# Design review: a nanobody against bacterial trigger factor domain protein

## The starting design and how it sits

The starting design is a 113-residue nanobody directed at a bacterial trigger factor ribosome-binding domain-containing protein. All structures and outcomes here are computational predictions, and none comes from an assay.

Target sequence: MIDIEFKLNGRKVRPNDIANELERAMLKQVQDNIAEKLRGIRDPETGEAPKVTVKGRGLNDLSFEVSGSEALVAEVKRRLS

Starting nanobody: QVQLVESGGGLVQPGRSLRLSCAASGYTISGNISAWYRQAPGKQRELVASIFTNGGAAYADSVKGRFTISRDNGKNTVYLQMNSLKPEDTAVYYCNVNFGKYWGQGTQVTVSS

Numbering is sequential along each chain, without an antibody numbering scheme.

The nanobody lies along a target helix. Its Leu47 (framework), Phe52 (CDR2) and Ile33 (CDR1) together cover target Leu22, Ala25, Met26, Gln29, Val30 and Asn33, while Phe99 (CDR3) rests against target Val30, Ile34 and Leu62. Hydrogen bonds link the binder's Gly31 backbone to target Asn33, its Asn32 to target Lys37, and its Asn98 to the target's Leu80 backbone.

At the edges, binder Tyr27 meets target Ser81, and binder Tyr37 and Trp103 meet target Asn60. Target Glu21 forms a salt bridge with binder Lys64 but also lies near the like-charged binder Asp61.

Every substitution below is in the binder. Each candidate is built from, and compared with, the best design so far, called the incumbent.

## The helix face and the edge of CDR3

The first candidate, Phe99→Gly, is far inferior by the score. The CDR3 phenyl ring covers target Val30, Ile34 and Leu62, and without it the nanobody cannot be placed reliably. Glycine probably leaves this hydrophobic patch bare, and may also loosen the loop.

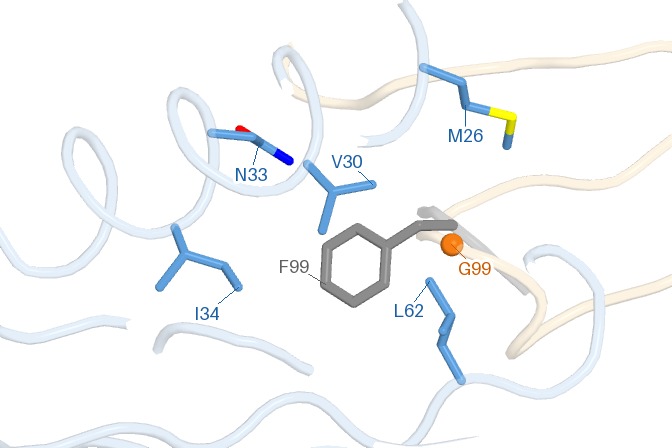
Phe99→Gly near target Val30, Ile34 and Leu62, with the old side chain gray, the new one orange and target residues blue. Throughout, dashed lines are the polar contacts of just the one model drawn; the discussion ignores those that don't recur across predictions.

Ala58→Val leaves predicted affinity about the same. In CDR2, alanine only grazes target Leu22 and Ala25, whereas valine sits firmly against Leu22, and binder Ser50 gains contact with target Met26. The gains seem to be offset by three lost binder–target pairings: Ile33 with Met26, Phe52 with Ala25, and the Lys64 salt bridge with Glu21. The starting design stays.

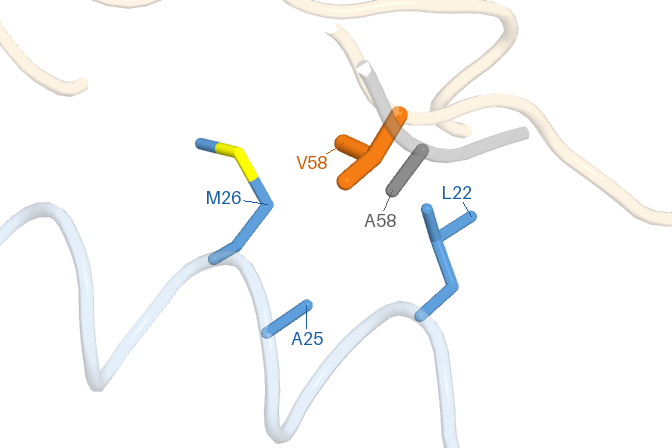
Ala58→Val beside target Leu22, Ala25 and Met26.

With Gly31→Thr + Ile33→Pro + Ser34→Thr, the modelled interface deteriorates. No dependable pose emerges for this altered CDR1. Binder Ser34 has no steady contact to lose, but Gly31 bonds to target Asn33 and Ile33 spans the helix from Met26 to Asn33. Proline could shorten that reach and constrain the backbone, although the three effects cannot be separated.

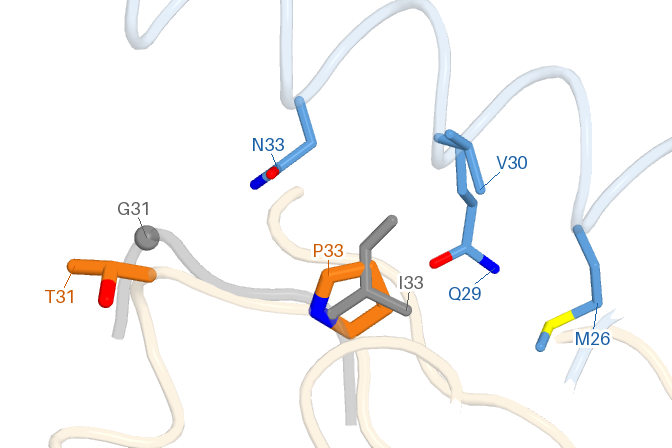
Ile33→Pro and Gly31→Thr with target Met26, Gln29, Val30 and Asn33.

Tyr102→Ser is predicted to destabilize the complex. This CDR3 tyrosine only brushes target Ser81, and serine makes no lasting contact. Binder Asn98 also loses its hydrogen bond to the target's Leu80 backbone, suggesting that a large residue at 102 helps to position the loop.

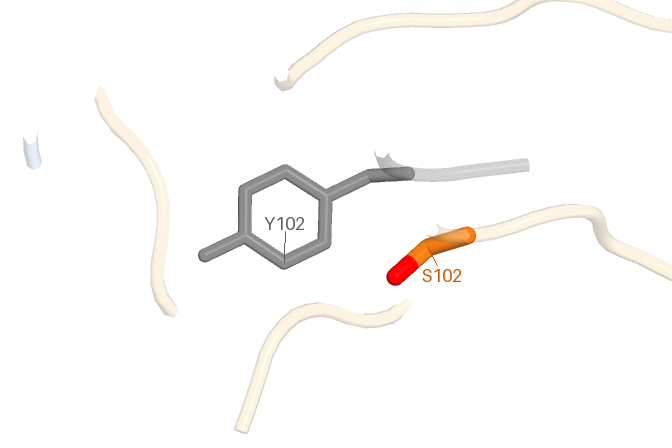
Tyr102→Ser, with the old binder laid onto the new pose and no target residue close enough to draw.

Predicted affinity decreases sharply for Ile33→Val + Tyr59→Phe + Tyr102→Phe. Each substitution looks conservative, yet the binding geometry becomes uncertain. The two tyrosines, which give up their hydroxyls, have only marginal contact with target Leu22 and Ser81, respectively. Trimming binder Ile33, with its broad hold on the helix, is a plausible cause but is not tested alone.

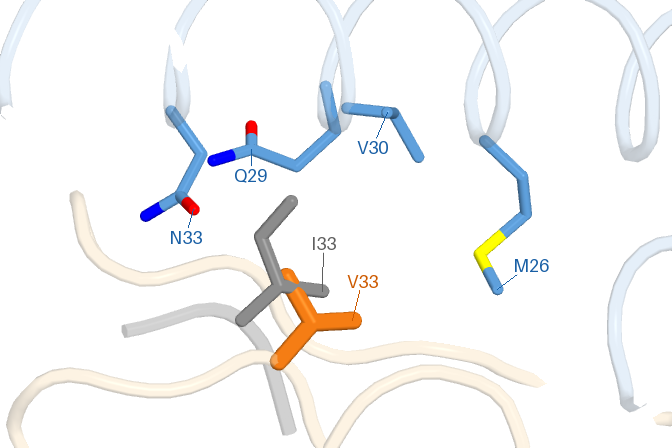
Ile33→Val facing target Met26, Gln29, Val30 and Asn33.

Lys101→Ser is superior by the score. The CDR3 lysine skims target Leu80 and Ser81, and serine has no steady partner, so no new contact explains the gain. Removing a long, charged side chain that does little at the interface may relieve a penalty. This candidate becomes the incumbent, and Ser101 is carried forward.

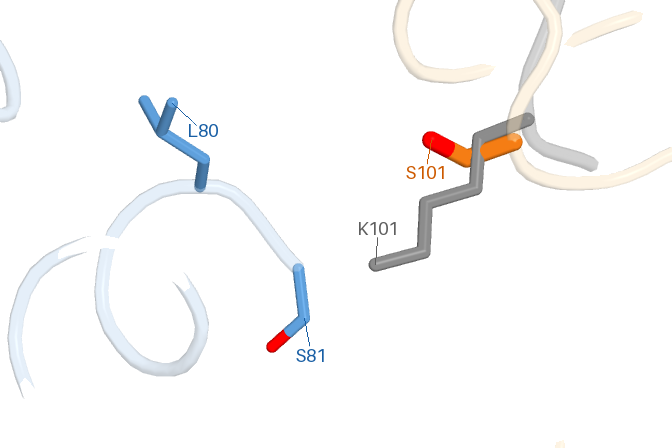
Lys101→Ser near target Leu80 and Ser81.

## The CDR loops along the helix

Thr28→Asp + Ile33→Pro + Asn54→Asp is predicted to destabilize the complex severely. Binder positions 28 and 54 stay clear of the target before and after. At 33, isoleucine's contacts with target Met26, Gln29 and Val30 give way to a glancing touch of proline on Asn33, and binder Phe99 shifts from target Ile34 to Asn33. Lost hydrophobic coverage is the likeliest explanation, though the added negative charges may contribute.

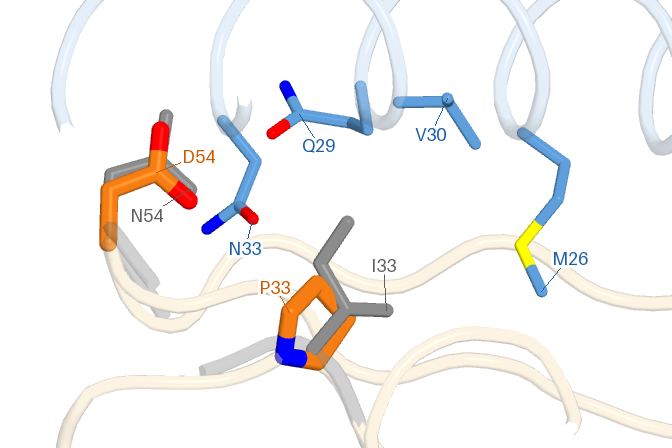
Ile33→Pro and Asn54→Asp, shown with target Met26, Gln29, Val30 and Asn33.

The modelled interface deteriorates badly with Gly31→Tyr + Asn98→Tyr + Phe99→Glu. In the incumbent, Gly31 bonds to target Asn33, Asn98 bonds to target Lys37 and the Leu80 backbone, and Phe99 covers target Val30 and Ile34. The candidate has no trustworthy pose. A carboxylate suits that hydrophobic patch poorly, and either tyrosine could crowd a polar contact.

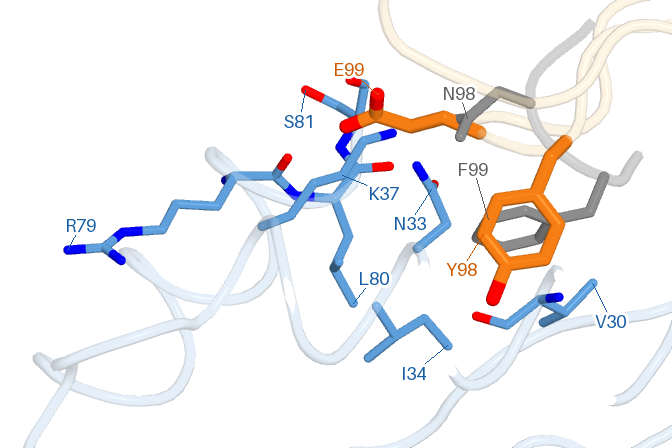
Asn98→Tyr and Phe99→Glu laid onto the earlier design's pose, near target Val30, Ile34, Lys37 and Leu80.

Tyr59→His is essentially level with the incumbent by the score. Either ring at this CDR2 position makes only faint contact with target Leu22, which may be why the change in size and polarity matters little. The incumbent keeps its tyrosine.

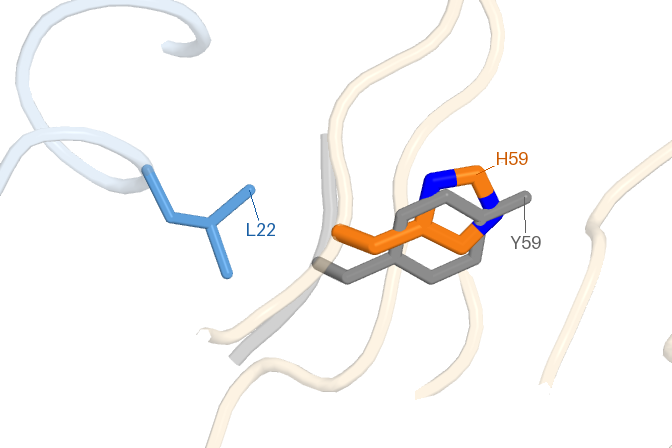
Tyr59→His next to target Leu22.

## CDR2 and target Gln29

For Phe52→Gly, predicted affinity increases. The ring's contacts with target Ala25, Met26 and Gln29 shrink to a light touch on Gln29, and binder Ile33 loses contact with Met26. In return, binder Ser50 and the Gly56 backbone form hydrogen bonds to target Gln29, and binder Thr53 forms one to target Glu36. Removing the ring apparently lets CDR2 settle against the helix's polar side chains. Gly52 joins Ser101 in the new incumbent.

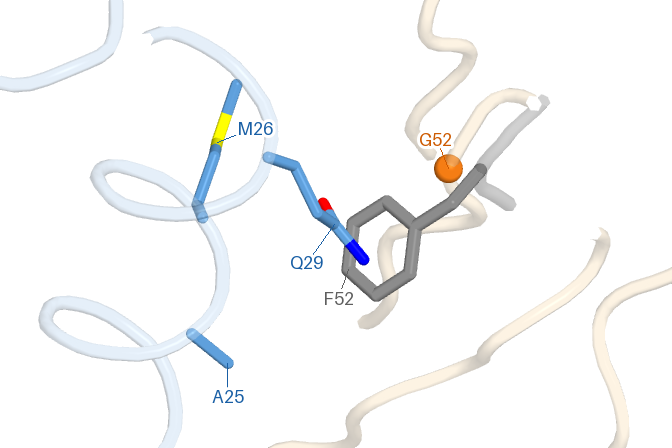
Phe52→Gly opposite target Ala25, Met26 and Gln29.

Gly52→Tyr is inferior by the score. Tyrosine restores the aromatic contacts with target Ala25, Met26 and Gln29, and binder Ile33 regains Met26. However, the hydrogen bonds from binder Ser50, Thr53 and Gly56 all disappear. The close polar fit seems to be worth more than the ring's packing, and glycine stays.

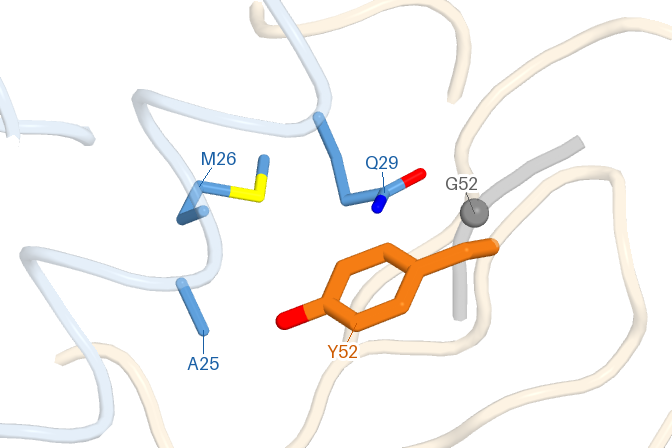
Gly52→Tyr opposite target Ala25, Met26 and Gln29.

Gly31→Asp + Ile33→Pro + Gly52→Phe brings a large decrease in predicted affinity. The model cannot settle on a pose. The substitutions alter the binder residue that bonds to target Asn33, remove the isoleucine lying over target Gln29, Val30 and Asn33, and return bulk to CDR2. Any of these could be responsible.

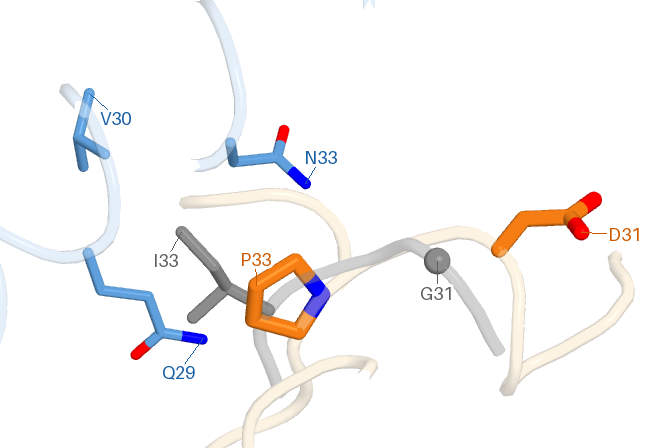
Ile33→Pro and Gly31→Asp near target Gln29, Val30 and Asn33.

Ser50→Arg + Ile51→Leu + Phe99→Tyr is far inferior by the score, and its placement on the target is unreliable. Binder Ser50 fits against target Met26 and bonds to Gln29, where arginine may be too large, while Ile51 only grazes Gln29. Tyrosine at 99 would bring a hydroxyl toward the nonpolar target Val30, Ile34 and Leu62. None of these effects is isolated.

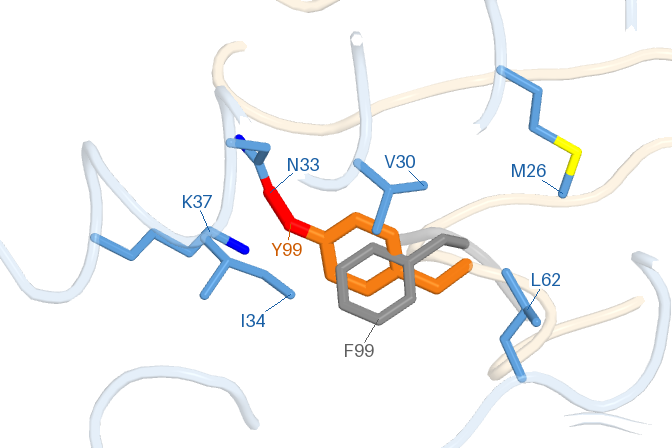
Phe99→Tyr among target Met26, Val30, Asn33, Ile34, Lys37 and Leu62.

## CDR3 and target residues 60 to 64

The modelled interface improves with Ile51→Gln + Gly100→Leu + Tyr102→Arg. Where glycine has no steady contact, binder Leu100 lies against Ser63 and Phe64 in a target strand. Binder Ser101 now engages the adjoining target loop, bonding to the Asn60 backbone, contacting Asp61 and pairing backbone to backbone with Leu62.

Binder Gln51 and Arg102, like their predecessors, only brush target Gln29 and Ser81, respectively, and binder Tyr27 loses a hydrogen bond to the Ser81 backbone. The contacts point toward leucine extending the hydrophobic interface, but no candidate tests it alone. All three substitutions pass into the new incumbent.

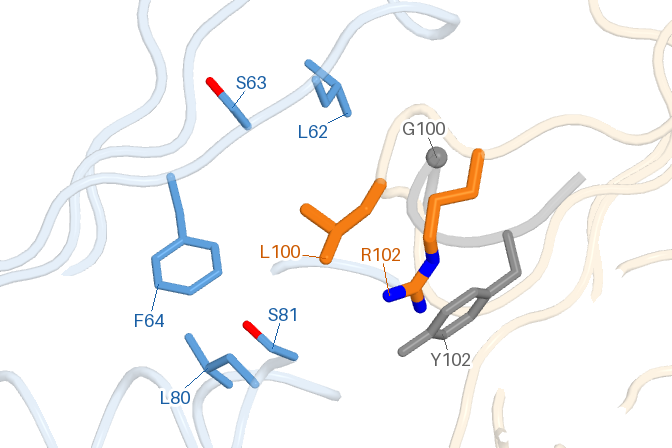
Gly100→Leu and Tyr102→Arg with target Leu62, Ser63, Phe64, Leu80 and Ser81.

## CDR2 and the flanking loops

Gly52→Glu is predicted to destabilize the complex. Glutamate lies against target Gln29, but binder Ser50 loses contact with target Met26, and the bonds from binder Thr53 to target Glu36 and from Gly56 to Gln29 are lost. A polar side chain thus seems to obstruct CDR2 much as an aromatic one does.

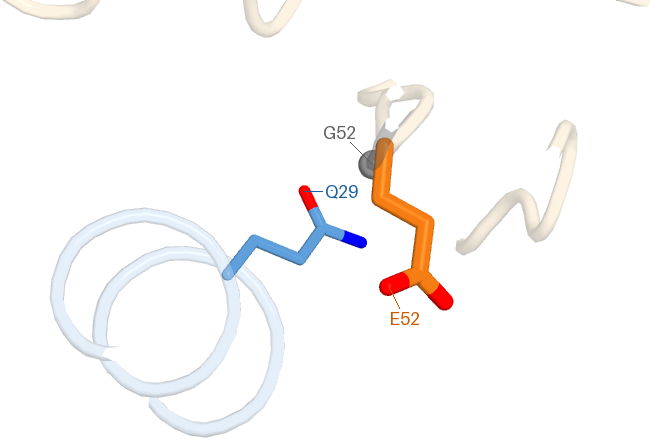
Gly52→Glu beside target Gln29.

Thr28→Asp makes no appreciable difference to predicted affinity. Neither residue at this CDR1 position has a steady target contact. Elsewhere, the binder's Arg45 backbone gains a bond to target Asn60 and its Ala58 meets target Leu22, while its Thr53 and Ser101 lose their bonds to target Glu36 and Asn60. These shifts appear to balance, and threonine stays.

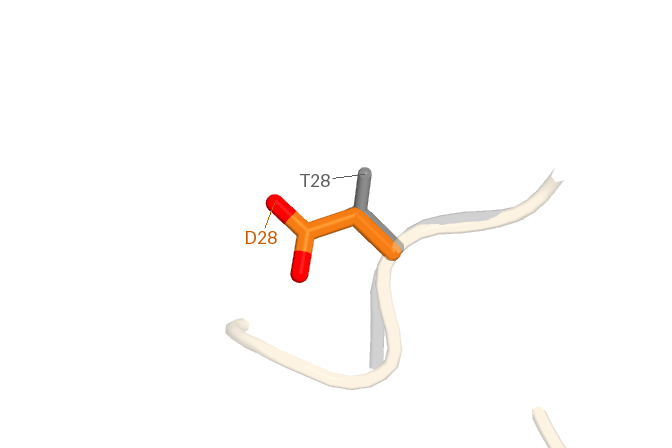
Thr28→Asp, with no target residue near enough to be drawn.

With Gly52→Phe, the modelled interface deteriorates. The original ring, restored in this background, rests on target Gln29, but binder Ser50 loses target Met26 and the Gly56 backbone loses its bond to Gln29. That bond is absent with phenylalanine, tyrosine and glutamate alike, which supports the inference that position 52 needs to leave room.

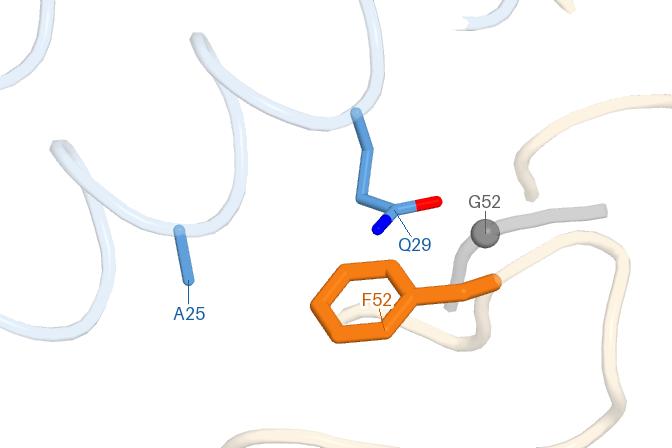
Gly52→Phe near target Ala25 and Gln29.

Asn32→Phe + Ala58→Arg + Asn98→Val is predicted to destabilize the complex greatly. Both asparagines give up hydrogen bonds to target Lys37, and Asn98 also gives up the Leu80 backbone. Instead, binder Phe32 contacts target Leu80 and Ser81, Val98 contacts target Val30, and Arg58 moves in against target Ala25.

The rest of the interface shifts too. Binder Phe99 leaves target Val30 and picks up Val54 and Ser63, and the binder's Gly31 backbone bonds to target Lys37. The links from binder Thr53 to target Glu36 and from Lys64 to Glu21 break. The new packing apparently cannot repay the lost polar interactions, although no single substitution can be blamed.

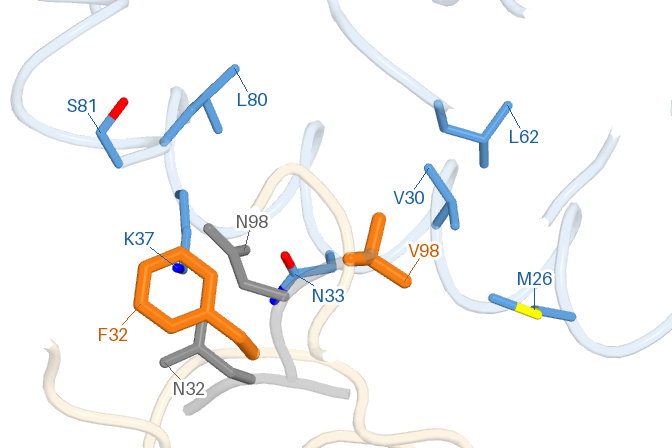
Asn98→Val and Asn32→Phe with target Val30, Lys37, Leu80 and Ser81.

## The resulting complex

The best design carries Ile51→Gln + Phe52→Gly + Gly100→Leu + Lys101→Ser + Tyr102→Arg. It is far superior to the starting design by the score, and its interface is predicted with confidence.

Final nanobody: QVQLVESGGGLVQPGRSLRLSCAASGYTISGNISAWYRQAPGKQRELVASQGTNGGAAYADSVKGRFTISRDNGKNTVYLQMNSLKPEDTAVYYCNVNFLSRWGQGTQVTVSS

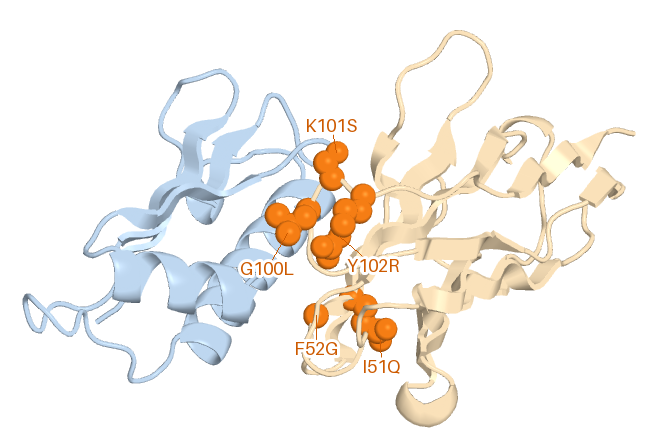
The whole final complex, with the target pale blue, the binder pale orange and side chains that differ from the start as orange spheres.

## What this target wants from a binder

The predictions favor hydrophobic coverage of the helix and neighboring strand. Binder Phe99, over target Val30, Ile34 and Leu62, has the clearest support. Ile33 and Leu47 cover the helix around target Met26, and Leu100 extends the interface to target Ser63 and Phe64. Every candidate that replaces Ile33 fares worse, though always alongside other substitutions.

Around that core, the predictions favor small or polar residues that allow close hydrogen bonding. Glycine at binder position 52 appears to let Ser50 and Gly56 reach target Gln29. Serine suits position 101, beside the target's Asn60–Leu62 loop, and Asn32 and Asn98 supply partners for target Lys37. The best design also retains Gly31 against target Asn33 and the Lys64 salt bridge to target Glu21, while positions 28, 58 and 59 tolerate the single substitutions tried.

The predictions argue against bulk at binder position 52, removal of the ring at 99 and shrinking 102 to serine. On the weaker evidence of combined substitutions, they also disfavor proline at 33 and hydrophobic replacements for the asparagines facing target Lys37.